# Tuning a minibinder against a colicin D immunity domain

The starting design is a 90-residue minibinder with two helices, and modelling cannot settle how it sits on its target, a colicin D immunity protein domain-containing protein from Bacteroidota. Every structure and binding outcome here comes from computation, not experiment.

Target sequence, possibly a single domain: MVSNNIMLLDKIHLQKYIYLLGLFVSNQIDISSFEDLFLKIRREDNYWLSGLFNNKIGKVLDSLFLDVDEYTPDCLFDPNNKFTINETELKKRASESLNTLKKII

Starting binder: MSKSKKEDEEEEKMENIWARMKPSFKKVLDKISKIRKEARKKRKKGKGKKKGKKDKEKADEKLKKLITELLLSLFDEFQEFIEEVEEIMQ

Co-folded model of the target and the binder:
Amino acid sequence: MVSNNIMLLDKIHLQKYIYLLGLFVSNQIDISSFEDLFLKIRREDNYWLSGLFNNKIGKVLDSLFLDVDEYTPDCLFDPNNKFTINETELKKRASESLNTLKKII
Amino acid sequence: MSKSKKEDEEEEKMENIWARMKPSFKKVLDKISKIRKEARKKRKKGKGKKKGKKDKEKADEKLKKLITELLLSLFDEFQEFIEEVEEIMQ
């Protein structure tokens, strides 16, 4: 049975992302710090990188990673690149991800 | 057979981790707030006698770097707790 899709380890490994997102969404850290922290924490996260998160959680985190990766600071922003994400859009997506993750746990 | 005793121990350890991590996060936030208050206080005392936009921008960058370093240290501590729990749970 797949009744254990939300395992205790999923909750433990999610807490650092939930807290980090909370700091960003509440403006306690700026987007530059959020980007640095998020990417460093993910790079060292064997649980996420090995695909161990429940599929629903993994999709939220993967989508957020792509959003952070596509973020372009205004000084480097090219309006001809339709795939870049500005700060306002990243904040919105981070808030939606945070709400979704809190609902899952 | 039954792993309910091990499961109870795992739940208790997870509750202990959360109990530890909530105060640690709050402590870091309080420290960040104190650092920001001290930086604001220095601006008042330092007087903007400096030429000053580049100096202010450098001070702001140093402050952000300090806050980021504190948060990285907190998340390293959290990762250590996660690894401890994983070792228990296999």
């Amino acid at each position: 049975m797949v009744s254990n899709n939300i395992m205790l380890l999923d909750k433990i490994h999610l807490q650092k992302y939930i807290y980090l997102l909370g700091l960003f969404v509440s403006n306690q850290i700026d987007i530059s710090s959020f980007e640095d922290l998020f990417l460093k924490i993910r790079r060292e996260d064997n649980y996420w990188l090995s695909g161990l998160f429940n599929n629903k959680i993994g999709k939220v985190l993967d989508s957020l990673f792509l959003d952070v990766d596509e973020y372009t600071p205004d000084c480097l922003f090219d309006p001809n690149n339709k795939f870049t994400i500005n700060e306002t859009e990243l904040k919105k997506r981070a808030s939606e991800s945070l709400n979704t993750l809190k609902k899952i746990i | 057979m039954s792993k309910s005793k091990k499961e109870d121990e795992e739940e208790e350890k997870m509750e202990n981790i959360w109990a530890r991590m909530k105060p640690s996060f709050k402590k870091v936030l309080d420290k960040i707030s104190k650092i920001r208050k001290e930086a604001r206080k220095k601006r008042k005392k330092g007087k903007g006698k400096k030429k000053g936009k580049k100096d202010k921008e450098k001070a702001d960058e140093k402050l952000k770097k300090l806050i980021t370093e504190l948060l990285l240290s907190l998340f390293d501590e959290f990762q250590e707790f996660i690894e401890e729990v994983e070792e228990i749970m296999q």

Mutations are always in the binder. Each candidate is made from, and compared with, the current lead, initially the starting design.

## Candidate 1

What's the predicted binding outcome of E to K at position 86? A reduction. The mutation reverses a charge on helix 2, but neither version docks reliably, so no contacts explain the drop. The starting design stays.

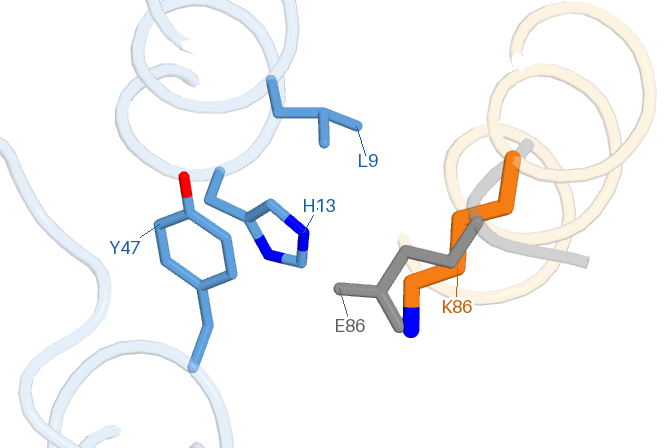
E to K at position 86 near target L9, H13 and Y47, with the old side chain gray, the new orange and target residues blue. The close-ups each come from a single predicted structure, whose polar contacts are dashed; the text counts only contacts that most of the models share.

## Candidate 2

Is predicted binding gained or reduced with L to V at position 72 and F to H at position 78? Gained, by a wide margin. A defined pose emerges. On helix 2, V72 grazes target L37 and K40, while H78 lies against target H13 and K16 and hydrogen-bonds to the backbone of I12. Phenylalanine's ring cannot form that bond, which may matter, though neither mutation is tested alone. Both carry forward.

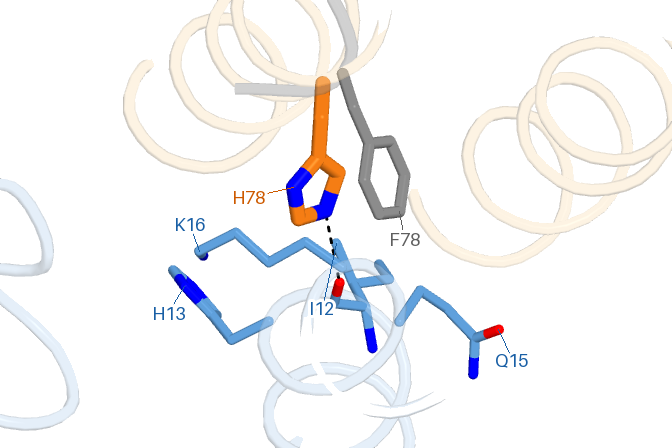
F to H at position 78, with target I12, H13, Q15 and K16.

## Candidate 3

Does F to N at position 25, with I to L at position 82, weaken the modelled interaction? Yes, greatly, and the pose becomes uncertain. In the current lead, F25 on helix 1 rests against target Q15, K16 and Y19, and I82 on helix 2 meets target H13. Asparagine gives up a broad nonpolar face and leucine branches differently; either could be responsible.

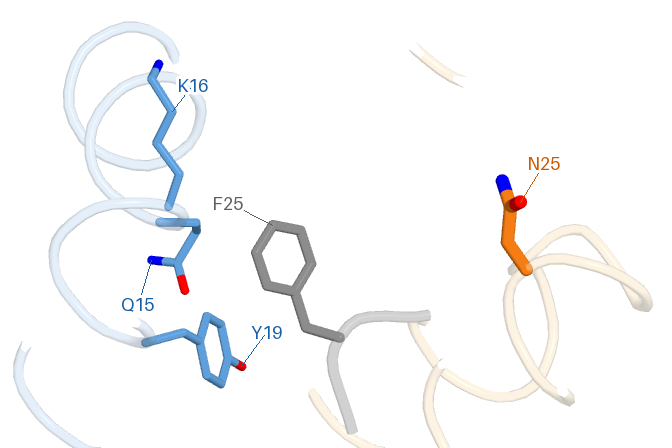
F to N at position 25, overlaid on the earlier pose, with target Q15, K16 and Y19.

## Candidate 4

What's the predicted outcome of I to Y at position 32? A large reduction. I32, on helix 1, only brushes target L23 and Q28, yet tyrosine leaves the binder without a reliable placement. The bulkier ring may not fit this edge. I32 stays.

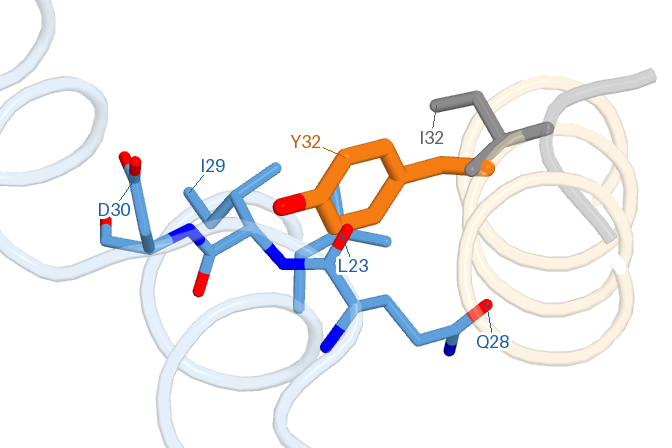
I to Y at position 32, overlaid on the earlier pose, with target L23, Q28, I29 and D30.

## Candidate 5

Is computed binding gained or reduced with I to V at position 67? Gained. This helix 2 residue goes from skimming the target's loop at Q28 and I29 to skimming only I29, and binder E15 loses contact with target L8. These losses don't explain the gain. V67 joins the current lead.

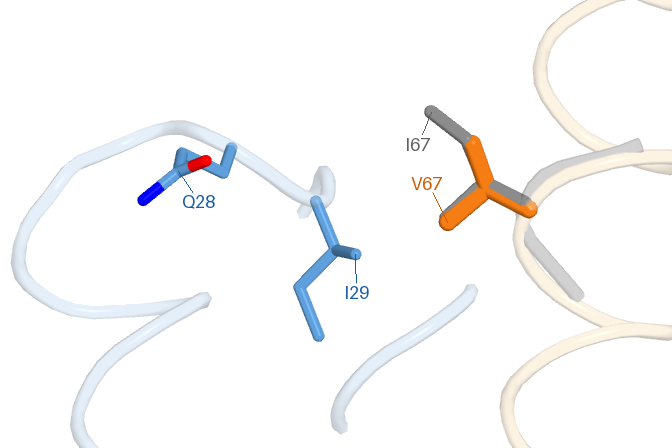
I to V at position 67, with target Q28 and I29.

## Candidate 6

Does I to M at position 17, with F to L at position 25, weaken the predicted interaction? Yes, sharply, leaving no dependable pose. On helix 1, I17 lightly touches target I12, while F25 lies against target Q15 and Y19. Leucine keeps position 25 hydrophobic, so the aromatic ring itself may matter, although M17 could also be the cause. Neither is kept.

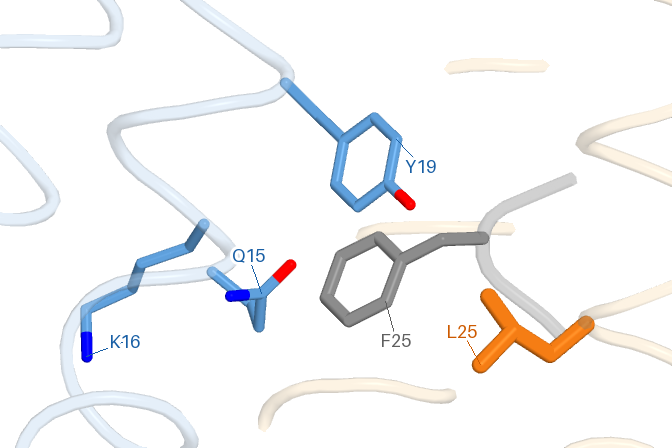
F to L at position 25, overlaid on the earlier pose, with target Q15, K16 and Y19.

## Candidate 7

What's the modelled outcome of E to W at position 10 and M to S at position 89? A reduction. On helix 1, W10 presses against target N5 and L9, where glutamate only grazed N5. Binder M14 and E15 also gain contacts with target I12 and L8, respectively. But on helix 2, S89 loses methionine's hold on target L9, which may outweigh those additions. The current lead stands.

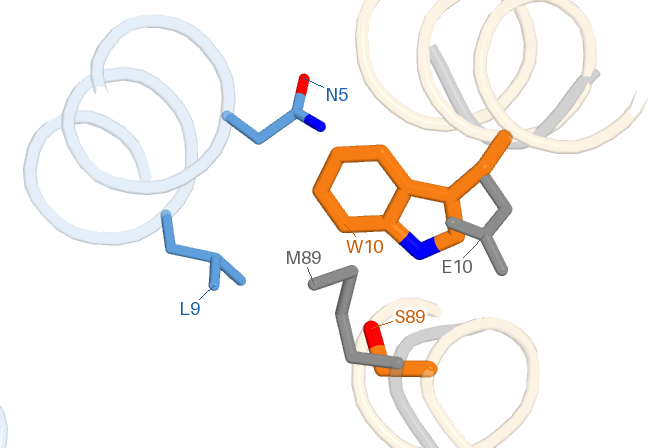
E to W at position 10 and M to S at position 89, with target N5 and L9.

## Candidate 8

Is predicted binding gained or reduced with S to G at position 33 and I to L at position 82? Greatly reduced, and docking becomes uncertain. S33 has no lasting target contact, but glycine could loosen helix 1. I82 normally meets target H13, and both candidates with L82 lose their pose, casting suspicion on leucine without isolating it. Both mutations are dropped.

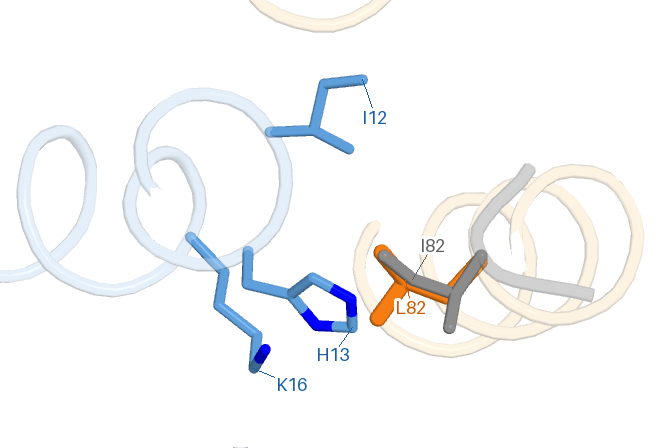
I to L at position 82, with target I12, H13 and K16.

## Candidate 9

Does E to Q at position 11, with M to L at position 14, weaken the computed interaction? No, it tightens. On helix 1, Q11 stays against target N4 but loses glutamate's hydrogen bond. L14 keeps methionine's contacts with target L8 and L9 and adds N5. Binder E7 gains a backbone hydrogen bond to target N5, and E15 regains target L8. Helix 1 may be seated more snugly. The pair carries forward.

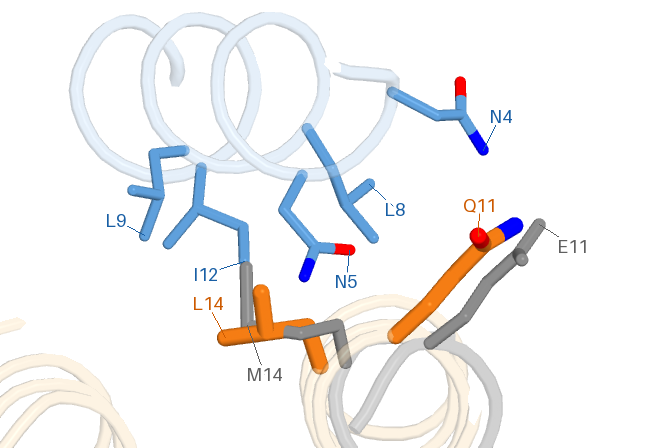
M to L at position 14 and E to Q at position 11, with target N4, N5, L8, L9 and I12.

## Candidate 10

What's the predicted outcome of Q to M at position 11 and L to E at position 71? A steep reduction, with no settled pose. Q11 borders target N4, while L71 on helix 2 nestles against target L23 and L37. Placing a charge among those leucines is the likelier problem, though M11 cannot be excluded. The current lead is unchanged.

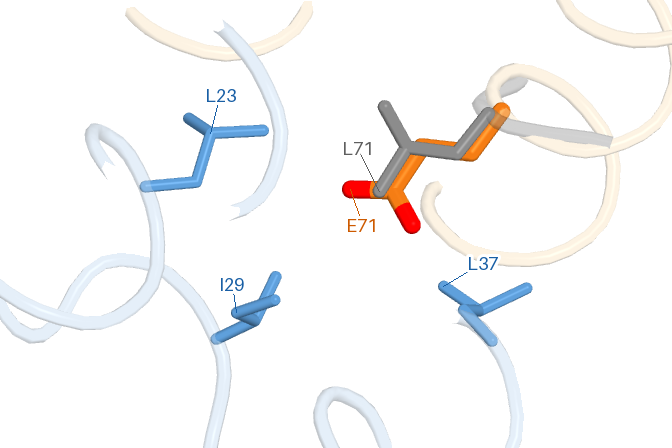
L to E at position 71, overlaid on the earlier pose, with target L23, I29 and L37.

## Candidate 11

Is modelled binding gained or reduced with I to M at position 82? Reduced. Methionine keeps target H13 and also reaches I12, and new contacts elsewhere include a salt bridge from binder D76 to target K40. However, binder H78 loses both its hydrogen bond to the I12 backbone and its contact with H13. The longer side chain may disturb this neighbour. I82 stays.

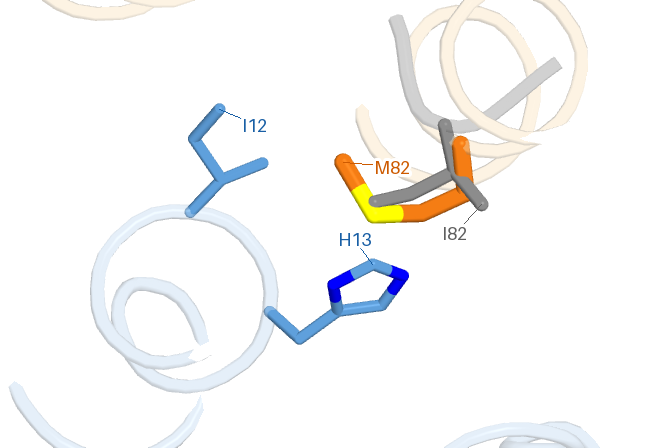
I to M at position 82, with target I12 and H13.

## Candidate 12

Does L to N at position 14, with E to V at position 15, weaken the predicted interaction? Yes, severely, and the placement becomes unreliable. On helix 1, L14 covers target N5, L8 and L9, and E15 meets L8. Polar asparagine probably suits those leucines poorly, while valine is less favourable for a helix. Neither mutation survives.

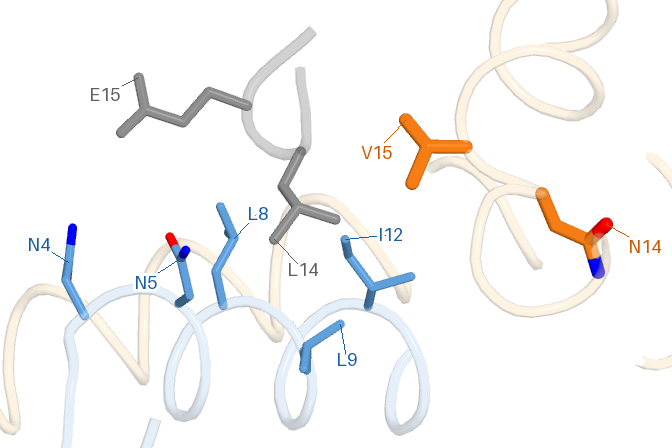
L to N at position 14 and E to V at position 15, overlaid on the earlier pose, with target N4, N5, L8, L9 and I12.

## Candidate 13

What's the computed outcome of E to K at position 7 and Q to K at position 11? No meaningful shift. K7 merely grazes target N5, losing the backbone hydrogen bond, and K11 trades firm contact with target N4 for light touches on N4, N5 and L8. This end of helix 1 seems tolerant. The current lead remains.

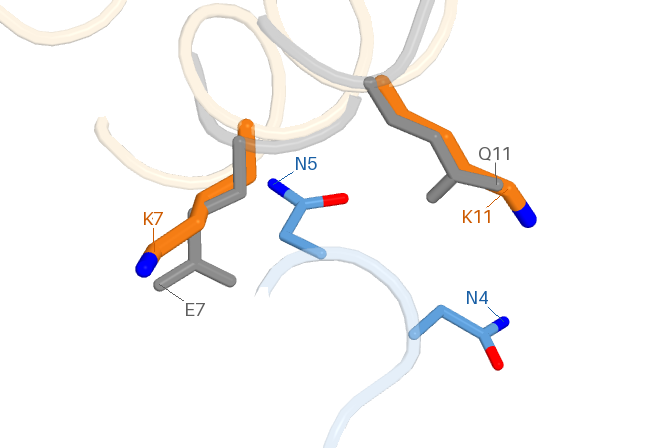
Q to K at position 11 and E to K at position 7, with target N4 and N5.

## Candidate 14

Is predicted binding gained or reduced with F to M at position 75 and I to A at position 82? Heavily reduced. On helix 2, F75 spans target K16, L20, L37 and I41, whereas methionine keeps only K16 and I41. A82 scarcely reaches target H13, which isoleucine contacts firmly. Both mutations plausibly leave surface underfilled, and neither is kept.

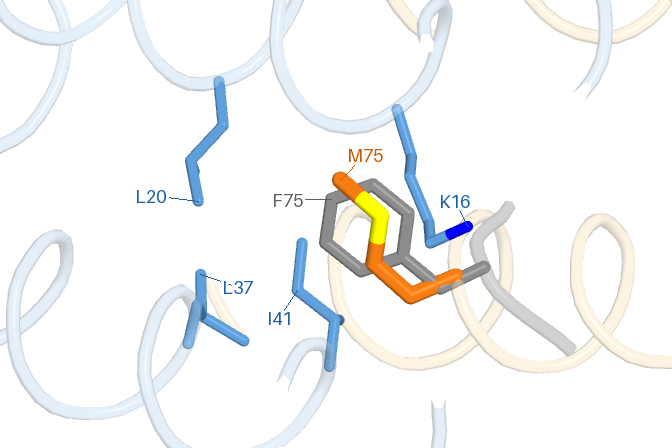
F to M at position 75, with target K16, L20, L37 and I41.

## Candidate 15

Does M to S at position 1, with T to V at position 68, weaken the modelled interaction? No, it tightens. Position 1, in a loop, makes no persistent target contact either way. On helix 2, T68 skims target S33 and L37, whereas V68 sits firmly against L37. Binder L71 gains target I29, though binder Q11 and F25 lose target N4 and Q15, respectively. Exchanging a hydroxyl for a methyl beside leucine is the likely benefit, though it isn't tested alone. Both carry forward.

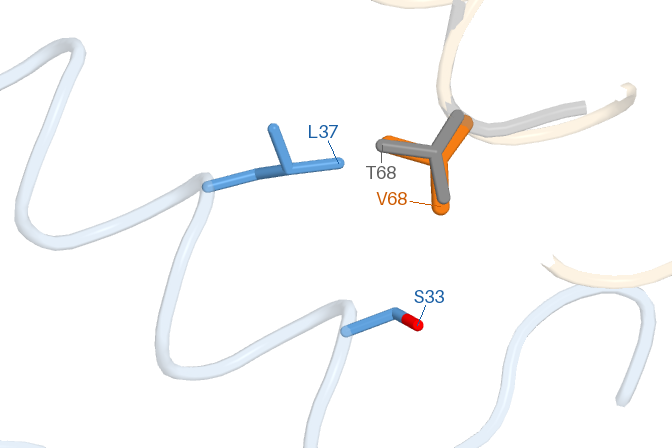
T to V at position 68, with target S33 and L37.

## Candidate 16

What's the predicted outcome of V to I at position 72 and I to E at position 82? A reduction. I72 meets target L37 and K40, where valine only brushed L37. E82 keeps target H13 and forms a salt bridge with K16. Yet other binder contacts vanish: L29 with target Y19, V68 with L37, and R36's hydrogen bond to the N27 backbone. The local gains may shift the binder off these supports. The current lead holds.

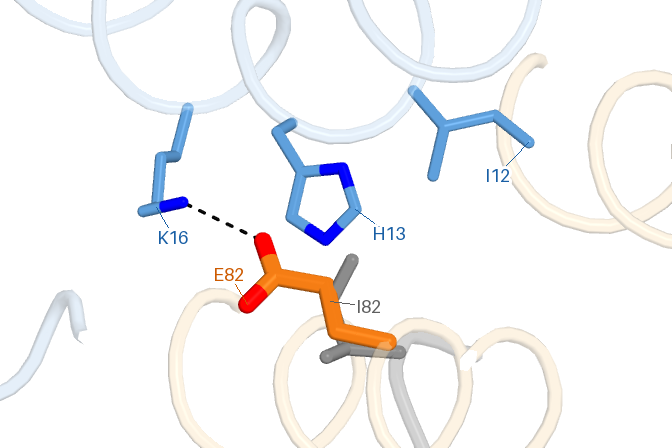
I to E at position 82, with target I12, H13 and K16.

## What this target favours

Candidate 15 is the best overall, with a confidently modelled interface and far better predicted binding than the start. It carries S1, Q11, L14, V67, V68, V72 and H78.

Final binder: SSKSKKEDEEQEKLENIWARMKPSFKKVLDKISKIRKEARKKRKKGKGKKKGKKDKEKADEKLKKLVVELLVSLFDEHQEFIEEVEEIMQ

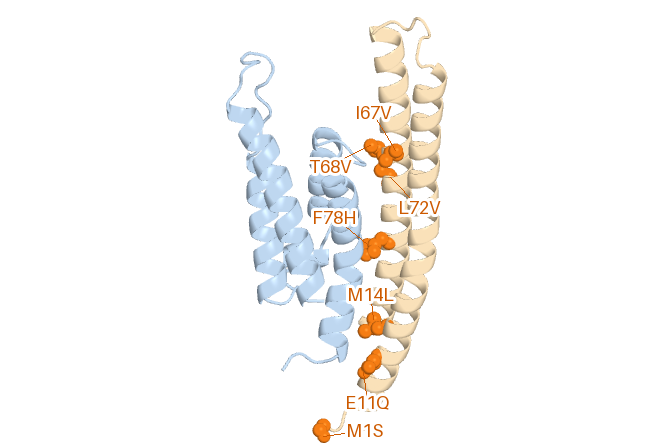
The final complex, with the target pale blue, the binder pale orange and side chains that differ from the start as orange spheres.

The predictions favour hydrophobic coverage from both binder helices. On helix 1, L14 covers target L8 and L9, W18 and M21 meet I12 and Q15, and aromatic F25 joins L29 against Y19. On helix 2, V68, L71 and the large F75 ring cover the target patch formed by L20, L23, I29, L37 and I41, while V85 and M89 meet I12 and L9.

Polar binder residues complete the modelled fit. H78 hydrogen-bonds to the target's I12 backbone, R36 to the backbone of N27 and Q28, and K64 engages D30 and S32. Beside H78, isoleucine is the preferred choice at position 82, and small valines serve at 67 and 72.

The predictions argue against tyrosine at 32 and methionine at 82. Less certainly, because those mutations come in pairs, they disfavour polar residues at 14, 71 and 89, losing the rings at 25 and 75, and other replacements at 82. An added contact is worth little if it displaces those already holding the binder in place.